# Substitutions in a nanobody directed at a mycobacterial STAS domain protein

The starting design is a nanobody (VHH) that sits across loops and helices of its target, a STAS domain protein from Mycobacterium. All structures and binding effects described here are computed, and none is measured. Residues are numbered sequentially along each chain, not by an antibody scheme.

Target sequence: MSASENLSAVEGATLPHPCNAVDCAGARLFAHARSLATVVRVDGAIDAANANLVALAVRRISQIPSPLILDLSPLEFLGIAGFRELLVIHDEHRQAQLPCGVVVGSALRRLLEIFADHGLIIVDSVPEALRLIEEGMCERRESLSALAGKSDSRPSSASSAGTGG

Starting design: QVQLQESGGGLVQAGGSLRLSCAASGSISSIYPMGWYRQAPGKEREFVAAITTSGLTNYADSVKGRFTISRDNAKNTVYLQMNSLKPEDTAVYYCAVKKFWDPNKNYWGQGTQVTVSS

The predicted pose of the binder on its target:
Amino acid sequence: MSASENLSAVEGATLPHPCNAVDCAGARLFAHARSLATVVRVDGAIDAANANLVALAVRRISQIPSPLILDLSPLEFLGIAGFRELLVIHDEHRQAQLPCGVVVGSALRRLLEIFADHGLIIVDSVPEALRLIEEGMCERRESLSALAGKSDSRPSSASSAGTGG
Amino acid sequence: QVQLQESGGGLVQAGGSLRLSCAASGSISSIYPMGWYRQAPGKEREFVAAITTSGLTNYADSVKGRFTISRDNAKNTVYLQMNSLKPEDTAVYYCAVKKFWDPNKNYWGQGTQVTVSS
């Protein structure tokens, strides 16, 4: 145990032994809570046998009302049943007016070539998704500051431009 | 908050080509994805093509192999190259985006008319 580690803000750290993951019968889910979103990385395979189990695990981890980033880049296989569950989870976040971004790997890319109007919000990477969430929060803060006449931590001229003078 | 400006429509003979452009401006740092829809008179608006910032594309079956969507990230502009045009491609073409944080709302351009004569 390092004395330099901040124990008051310990987050899920990478361990020297195998990572703690939620096992879903052929797929593994690795969750990490970030300040702006829950990040769930999925590896392995999602087929008809485990799609419902994966979906239940994602819901338990994601806990609306928080934004969700699904990192499917390491996923090796995604069948139609898993794709349908992904669409349902995405729609649940849409109904809650929360972002749900999906990082694409080879397995999902093949399905996206087939399904033209899927409705998913595809992002290039987890860092990109986090930036998009942060920027959206700042846009909302600027809008609220304009109505209330307050400035916030944003250095732009938003308070002077948004207050109407 | 997001402004979309379409251009490039017009009248063209069947078998011809057109290139549509859609430039996004305003609060564009959180917009995603960019795509094209079309609406013929008396018909519902239908999906045509979409592209992500990383360049992943999808197309409606009716346009695959004839239409190509591309984007210039530096200009926040998407293009729709339409080849081998048919009279049934006649429609108003709309550019669309979503904001990442507001997934329930699409932002639409005013549309550009494409007319394909036989």
């Amino acid at each position: 145990m390092s004395a330099s580690e901040n124990l008051s803000a310990v987050e899920g750290a990478t361990l020297p032994h195998p990572c703690n993951a939620v096992d879903c019968a052929g797929a593994r889910l690795f969750a990490h809570a970030r300040s702006l979103a829950t990040v769930v990385r999925v590896d392995g395979a999602i087929d008809a046998a485990n799609a419902n189990l994966v979906a239940l695990a994602v819901r338990r981890i994601s806990q609306i009302p928080s934004p969700l980033i699904l990192d499917l880049s390491p996923l090796e296989f995604l069948g139609i049943a898993g794709f349908r569950e992904l669409l349902v989870i995405h729609d649940e976040h849409r109904q809650a007016q929360l972002p749900c971004g999906v990082v694409v790997g080879s397995a999902l890319r093949r399905l996206l070539e087939i399904f033209a109007d899927h409705g998913l919000i595809i992002v290039d990477s987890v860092p990109e998704a986090l930036r998009l969430i942060e920027e959206g929060m700042c846009e909302r803060r600027e809008s609220l500051s304009a109505l209330a006449g307050k400035s916030d931590s944003r250095p732009s001229s938003a308070s002077s431009a948004g207050t109407g003078g | 908050q997001v402004q979309l400006q379409e251009s490039g429509g017009g009248l063209v003979q069947a078998g011809g080509s057109l290139r549509l452009s859609c430039a996004a401006s305003g609060s564009i740092s959180s917009i995603y994805p960019m795509g094209w829809y079309r609406q013929a008179p008396g018909k519902e608006r239908e999906f045509v093509a979409a592209i992500t910032t990383s360049g992943l594309t999808n197309y409606a079956d009716s346009v695959k192999g004839r239409f190509t969507i591309s984007r210039d990230n530096a200009k926040n502009t998407v293009y729709l190259q339409m080849n081998s045009l048919k009279p049934e491609d006649t429609a108003v073409y709309y550019c669309a985006v979503k904001k990442f944080w507001d997934p329930n709302k699409n932002y639409w351009g005013q549309g550009t008319q494409v007319t394909v004569s036989s």

In the binder's CDR3, Phe100 and Trp101 cover a largely hydrophobic target surface that includes Pro99, Ile121, Leu132, Ile133 and Met137. Binder Lys99 forms a salt bridge with target Glu139, while binder Pro103 and Asn104 meet target Arg94. CDR2 runs along target Arg109, Ala116, Ile122 and Asp124. Tyr32 of CDR1 rests on target Ile121 and Ile122, and framework Phe47 on target Ala116 and Asp117.

## Ser29Met, Thr53Val, Leu56Lys and Asn58Tyr

These substitutions appear strongly detrimental to predicted binding. In the baseline, binder Leu56 lies against target Val104 and Arg109, binder Asn58 hydrogen-bonds to the backbone of target Ala116, and the other positions are peripheral. The candidate cannot be placed reliably. Lysine beside target Arg109 may be repelled, although no substitution is isolated here.

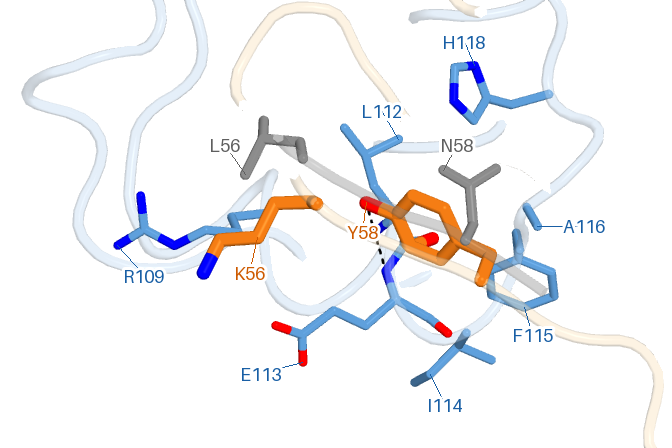
Asn58Tyr and Leu56Lys near target Arg109, Leu112 and Ala116, with old side chains gray, new ones orange and target residues blue. Throughout, dashed lines are the polar contacts of just the one model drawn; a bond that most other predictions lack is treated as absent in the text.

## Tyr59Pro and Lys99Met

For this pair, predicted binding worsens. Binder Tyr59 only grazes target Ala116, whereas binder Lys99 pairs with target Glu139. Methionine cannot keep that salt bridge, and proline may distort the strand following CDR2. Without a dependable model of the complex, either explanation remains possible.

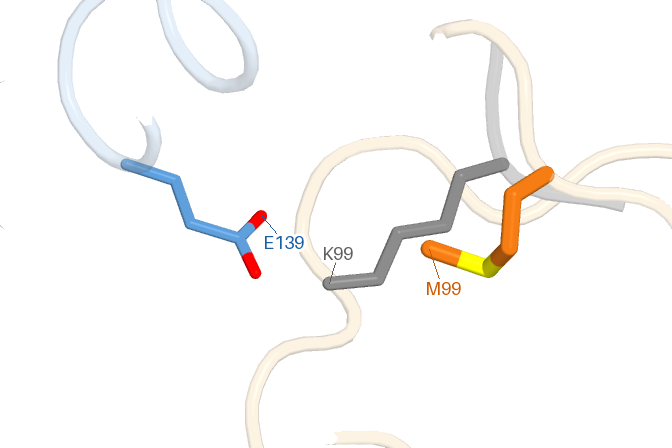
Lys99Met beside target Glu139.

## Ser30Arg

Upon Ser30Arg, the complex is predicted to form less readily. The binder's serine lightly touches target Leu132, Glu135 and Glu139. Arginine might seem suited to this acidic helix, but the candidate has no well-defined placement, and the contacts do not explain the loss.

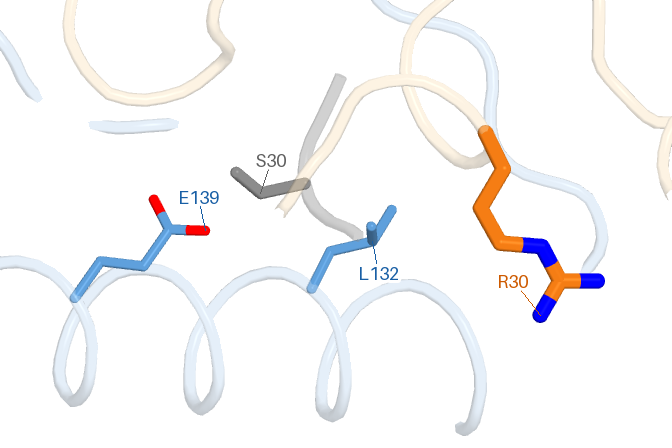
Ser30Arg, laid onto the earlier pose, with target Leu132 and Glu139.

## Asn58Asp

Asn58Asp appears detrimental to modelled binding. The binder's asparagine hydrogen-bonds to the backbone of target Ala116, while the candidate's contacts are uncertain. Aspartate has a similar size but no side-chain donor, and its charge is probably unwelcome near backbone carbonyls and target Asp117. The starting design remains the baseline.

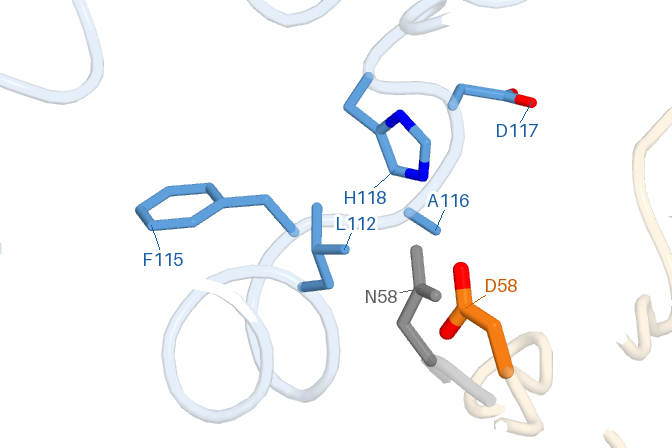
Asn58Asp with target Phe115, Ala116, Asp117 and His118.

## Pro33Arg and Ser54Gly

With these substitutions, computed binding improves, and both enter the baseline. Binder position 33 has no persistent target contact before or after. Binder Ser54 hydrogen-bonds to target Asp124, which glycine scarcely reaches. Elsewhere, the backbone of binder Ser30 gains a hydrogen bond to target Glu139, while some packing on target Arg109 and Arg94 disappears. The local contacts do not account for the gain, which may reflect greater freedom in the loops.

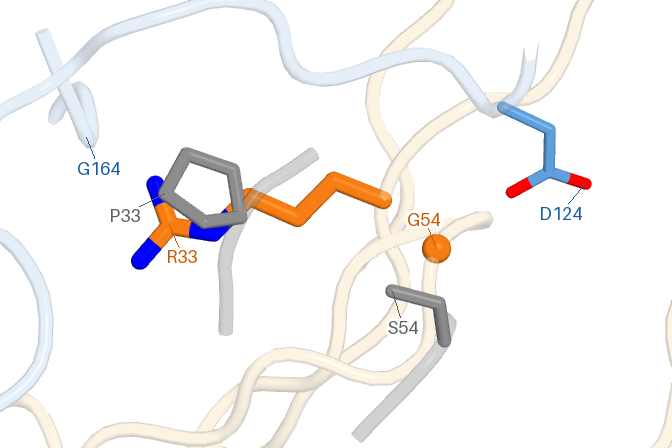
Ser54Gly and Pro33Arg with target Asp124 and Gly164.

## Ser27Tyr, Ser30Ile, Gly54Leu and Asn104Gln

Upon these substitutions, the complex is expected to form less readily, and the baseline stands. Binder Tyr27 now leans on target Glu139, and binder Leu54 meets target Asp124 through packing and a backbone hydrogen bond. However, binder Ile30 and Gln104 offer only packing where their predecessors hydrogen-bond to target Glu139 and Arg94, respectively. Covering charged groups while removing their polar partners is plausibly a poor exchange.

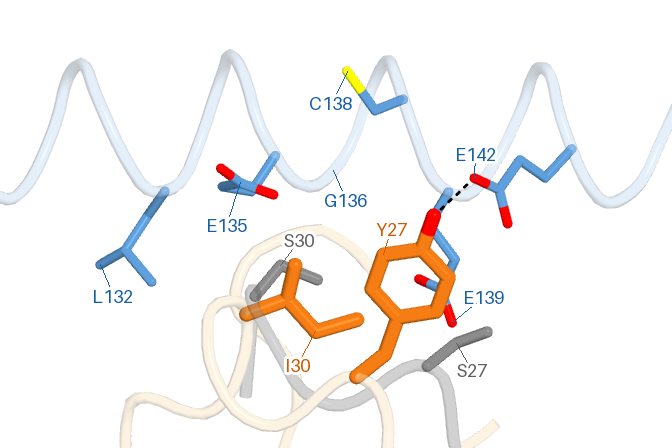
Ser30Ile and Ser27Tyr with target Glu135, Glu139 and Glu142.

## Pro103Arg and Asn106Arg

This pair appears unfavorable for predicted binding and is not retained. Binder position 103 moves from target Ile121 to Arg94, and binder Arg106 makes a salt bridge with target Asp117 where asparagine has no lasting contact. The new bridge may be outweighed by the loss of proline's rigidity or by like charges meeting at target Arg94.

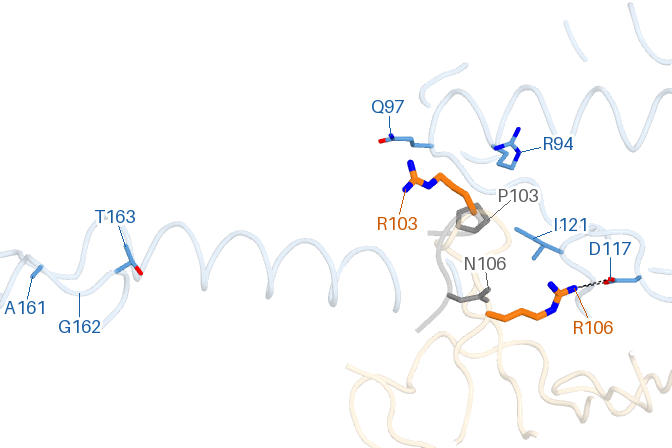
Asn106Arg and Pro103Arg with target Arg94, Asp117 and Ile121.

## Ile31Thr, Thr52Ser, Thr53Gly and Lys98Arg

For this set, modelled binding improves, and all four are carried forward. Binder position 52 trades packing on target Ile122 for a hydrogen bond to target Asp124. Binder positions 31 and 53 remain marginal, near target Leu132 and Asp124, and binder Arg98 just reaches target Gly119. Smaller side chains may let CDR2 settle more comfortably, but the contributions cannot be separated.

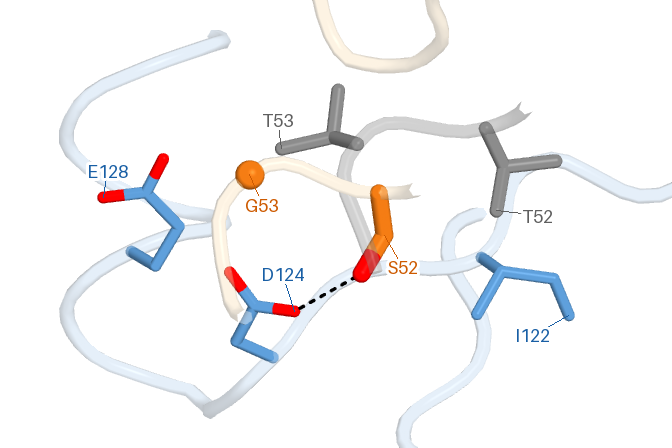
Thr52Ser and Thr53Gly with target Ile122, Asp124 and Glu128.

## Tyr32Val, Arg33Asn, Leu56His and Trp101Asn

Upon these substitutions, the complex is predicted to form about as readily, leaving the baseline unchanged. Binder Trp101 spans a broad target patch including Pro67, Pro99, Ile133 and Met137, whereas asparagine only touches target Gly136 and bonds to the backbone of target Leu132. Binder Val32 adds contact with target Leu132, and binder His56 exchanges target Val104 for Leu112.

The nanobody also shifts, gaining hydrogen bonds from its Asn33 and Arg98 to the target backbone at Leu120 and Gly119, and from its Tyr37 to target Asp117. These may offset the lost tryptophan packing.

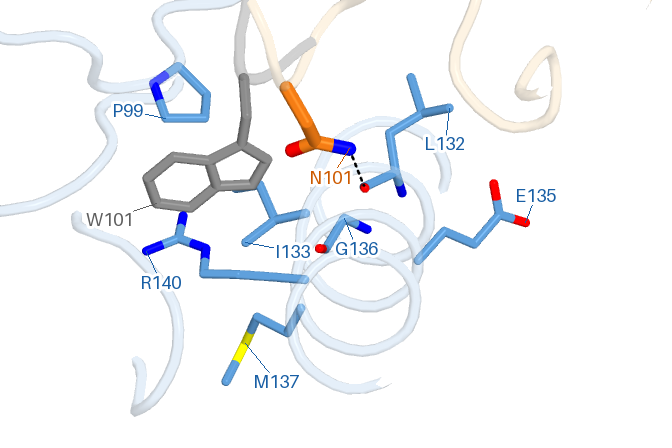
Trp101Asn with target Pro99, Leu132, Ile133, Gly136 and Met137.

## Ser52Asn

Ser52Asn appears beneficial to predicted binding and joins the baseline. The serine's hydrogen bond to target Asp124 gives way to packing on target Ile122. Nearby, binder Gly53 pairs backbone to backbone with that isoleucine, binder Leu56 reaches target Leu112, and binder Asn58 bonds to the backbone of target Phe115. Asparagine thus seems to improve how the whole of CDR2 is seated.

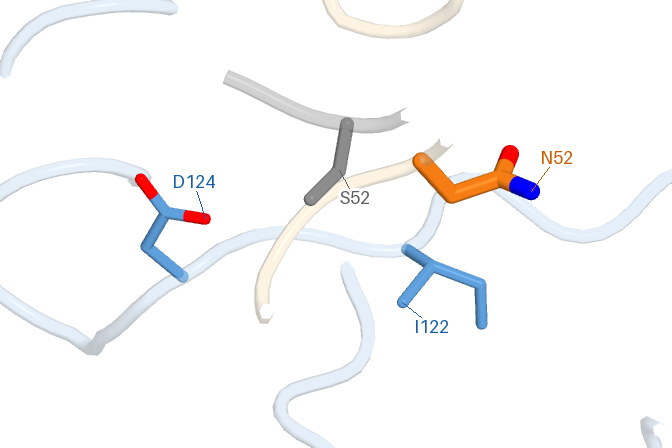
Ser52Asn with target Ile122 and Asp124.

## Ser29Gly, Asn58Thr, Pro103Glu and Asn104Thr

With this combination, computed binding worsens, and none of it is kept. Binder Gly29 retains backbone hydrogen bonds but loses packing on target Glu135. Binder Thr58 rests on target Ala116 without asparagine's bonds to the target backbone at Leu112 and Phe115. Binder Glu103 adds contact with target Arg94, which binder position 104 still touches. The backbone pairing with target Ile122 also disappears, as does binder Phe47's contact with target Ala116, suggesting a looser fit around CDR2.

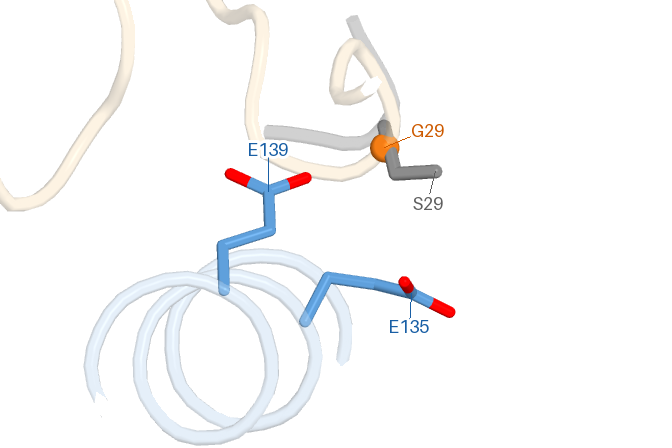
Ser29Gly with target Glu135 and Glu139.

## Asn52Thr, Gly53Thr, Gly54Ser and Asn104Gly

Upon these substitutions, the complex is expected to form far less readily, so the baseline stays. Binder Thr52 still contacts target Ile122, but binder Thr53 replaces the backbone pairing there with a hydrogen bond to target Glu128. Binder Ser54 bonds to target Asp124, while binder positions 54 and 56 both lose target Arg109. Binder Gly104 almost releases target Arg94. Weaker engagement of these arginines and the removal of binder Asn52 may each contribute.

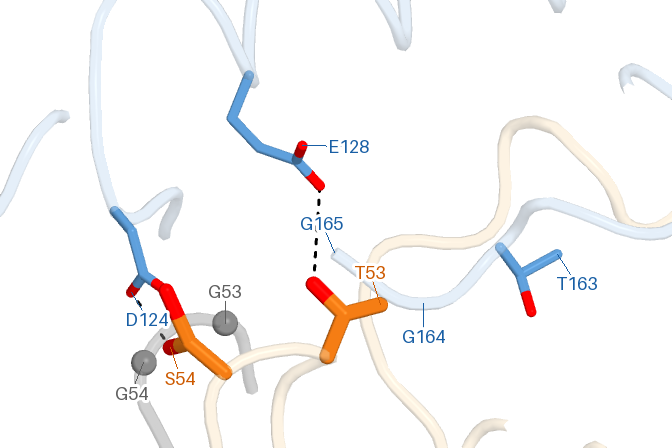
Gly53Thr and Gly54Ser with target Asp124 and Glu128, the old binder laid onto the new pose.

## Phe100Val

Phe100Val appears strongly detrimental to modelled binding and is not adopted. The binder's phenylalanine occupies a hydrophobic site lined by target Pro99, Gly101, Ile121, Val123, Leu132 and Ile133. No trustworthy arrangement emerges for the candidate. In this background, the shorter valine probably leaves the site underfilled with nothing to compensate.

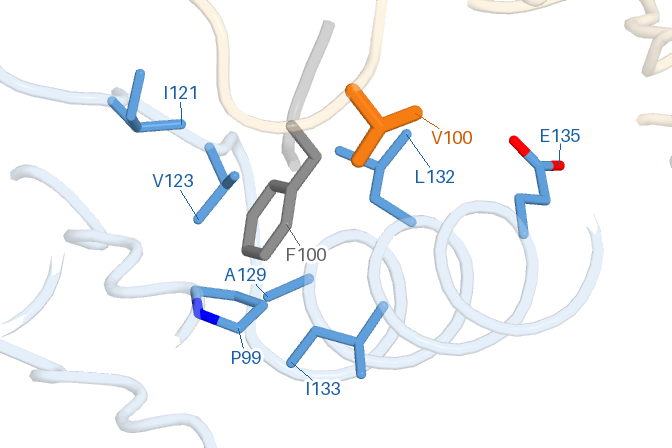
Phe100Val with target Pro99, Ile121, Val123, Leu132 and Ile133.

## Ser29Met, Gly53Thr, Asn58Leu and Phe100Val

For these substitutions together, predicted binding improves, and the candidate becomes the baseline. Binder Val100 keeps only target Leu132 and Ile133 from the phenylalanine site. Binder Leu58 replaces hydrogen bonds to the target backbone with packing on target Leu112 and His118. Binder Thr53 bonds to target Glu128 instead of Ile122, and binder Met29 keeps target Glu135 and Glu139 but loses Arg131.

Binder Asn52 switches from packing on target Ile122 to bonding with its backbone. Framework Tyr37 and Lys64 gain hydrogen bonds to target Asp117 and the backbone of target Glu113. Since Phe100Val alone fares badly, its companions evidently change or outweigh its cost, although none can be credited individually.

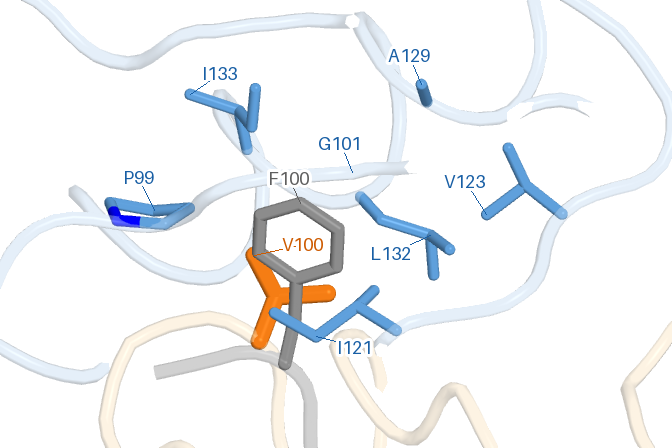
Phe100Val with target Gly101, Ile121, Val123, Leu132 and Ile133.

## Pro103Arg and Lys105Leu

Upon these substitutions, the complex is predicted to form far less readily, and neither is kept. Binder Pro103 lies against target Arg94, while binder Lys105 has no regular partner. The candidate's position on the target is unresolved. Repulsion from target Arg94 or a less rigid CDR3 would fit both candidates carrying Pro103Arg, though neither tests it alone.

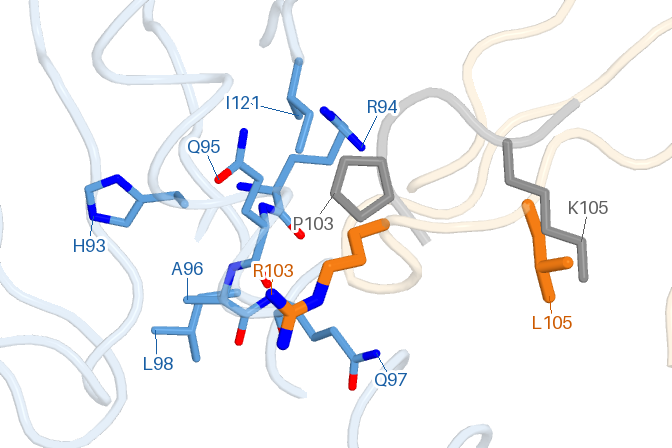
Pro103Arg and Lys105Leu, laid onto the earlier pose, with target Arg94, Gln97 and Ile121.

## The final design and what the predictions favor

The best design carries Ser29Met, Ile31Thr, Pro33Arg, Thr52Asn, Ser54Gly, Asn58Leu, Lys98Arg and Phe100Val, with position 53 restored to threonine. Its predicted binding is far better than that of the start, and its interface is modelled with confidence.

Final design: QVQLQESGGGLVQAGGSLRLSCAASGSIMSTYRMGWYRQAPGKEREFVAAINTGGLTLYADSVKGRFTISRDNAKNTVYLQMNSLKPEDTAVYYCAVRKVWDPNKNYWGQGTQVTVSS

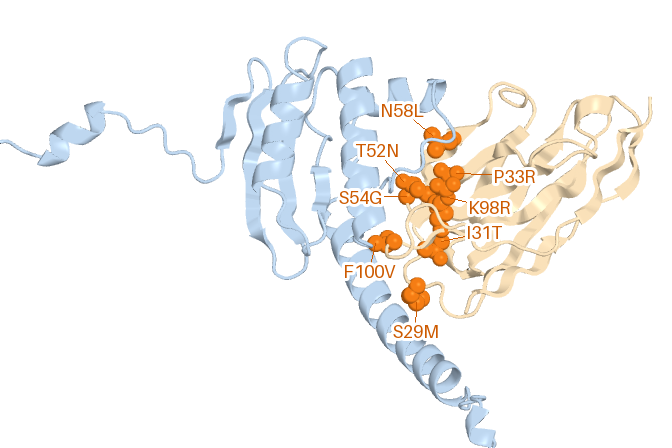
The final complex, with the target pale blue, the binder pale orange and side chains that differ from the start as orange spheres.

The predictions favor hydrophobic CDR3 residues over target Pro99, Leu132 and Ile133. Binder Trp101 covers this surface broadly, and its replacement is tolerated in a shifted pose with new polar contacts. Binder position 100 suits phenylalanine, accepting valine only alongside other substitutions. In CDR2, the favored combination is Asn52 at target Ile122, a small Gly54 at target Asp124, and leucines at 56 and 58 against target Val104, Arg109, Leu112 and His118.

Around this core, the target's acids are met by polar and basic groups. Target Glu139 takes binder Lys99, Ser30 and the CDR1 backbone, while target Asp117 takes binder Arg33, Arg98 and Tyr37. Positive charge does not help everywhere, however: the predictions disfavor arginine at binder position 30 and, in the combinations tried, arginine at 103 and lysine at 56. They also argue against aspartate at binder position 58, and against shrinking position 100 without support elsewhere in the interface.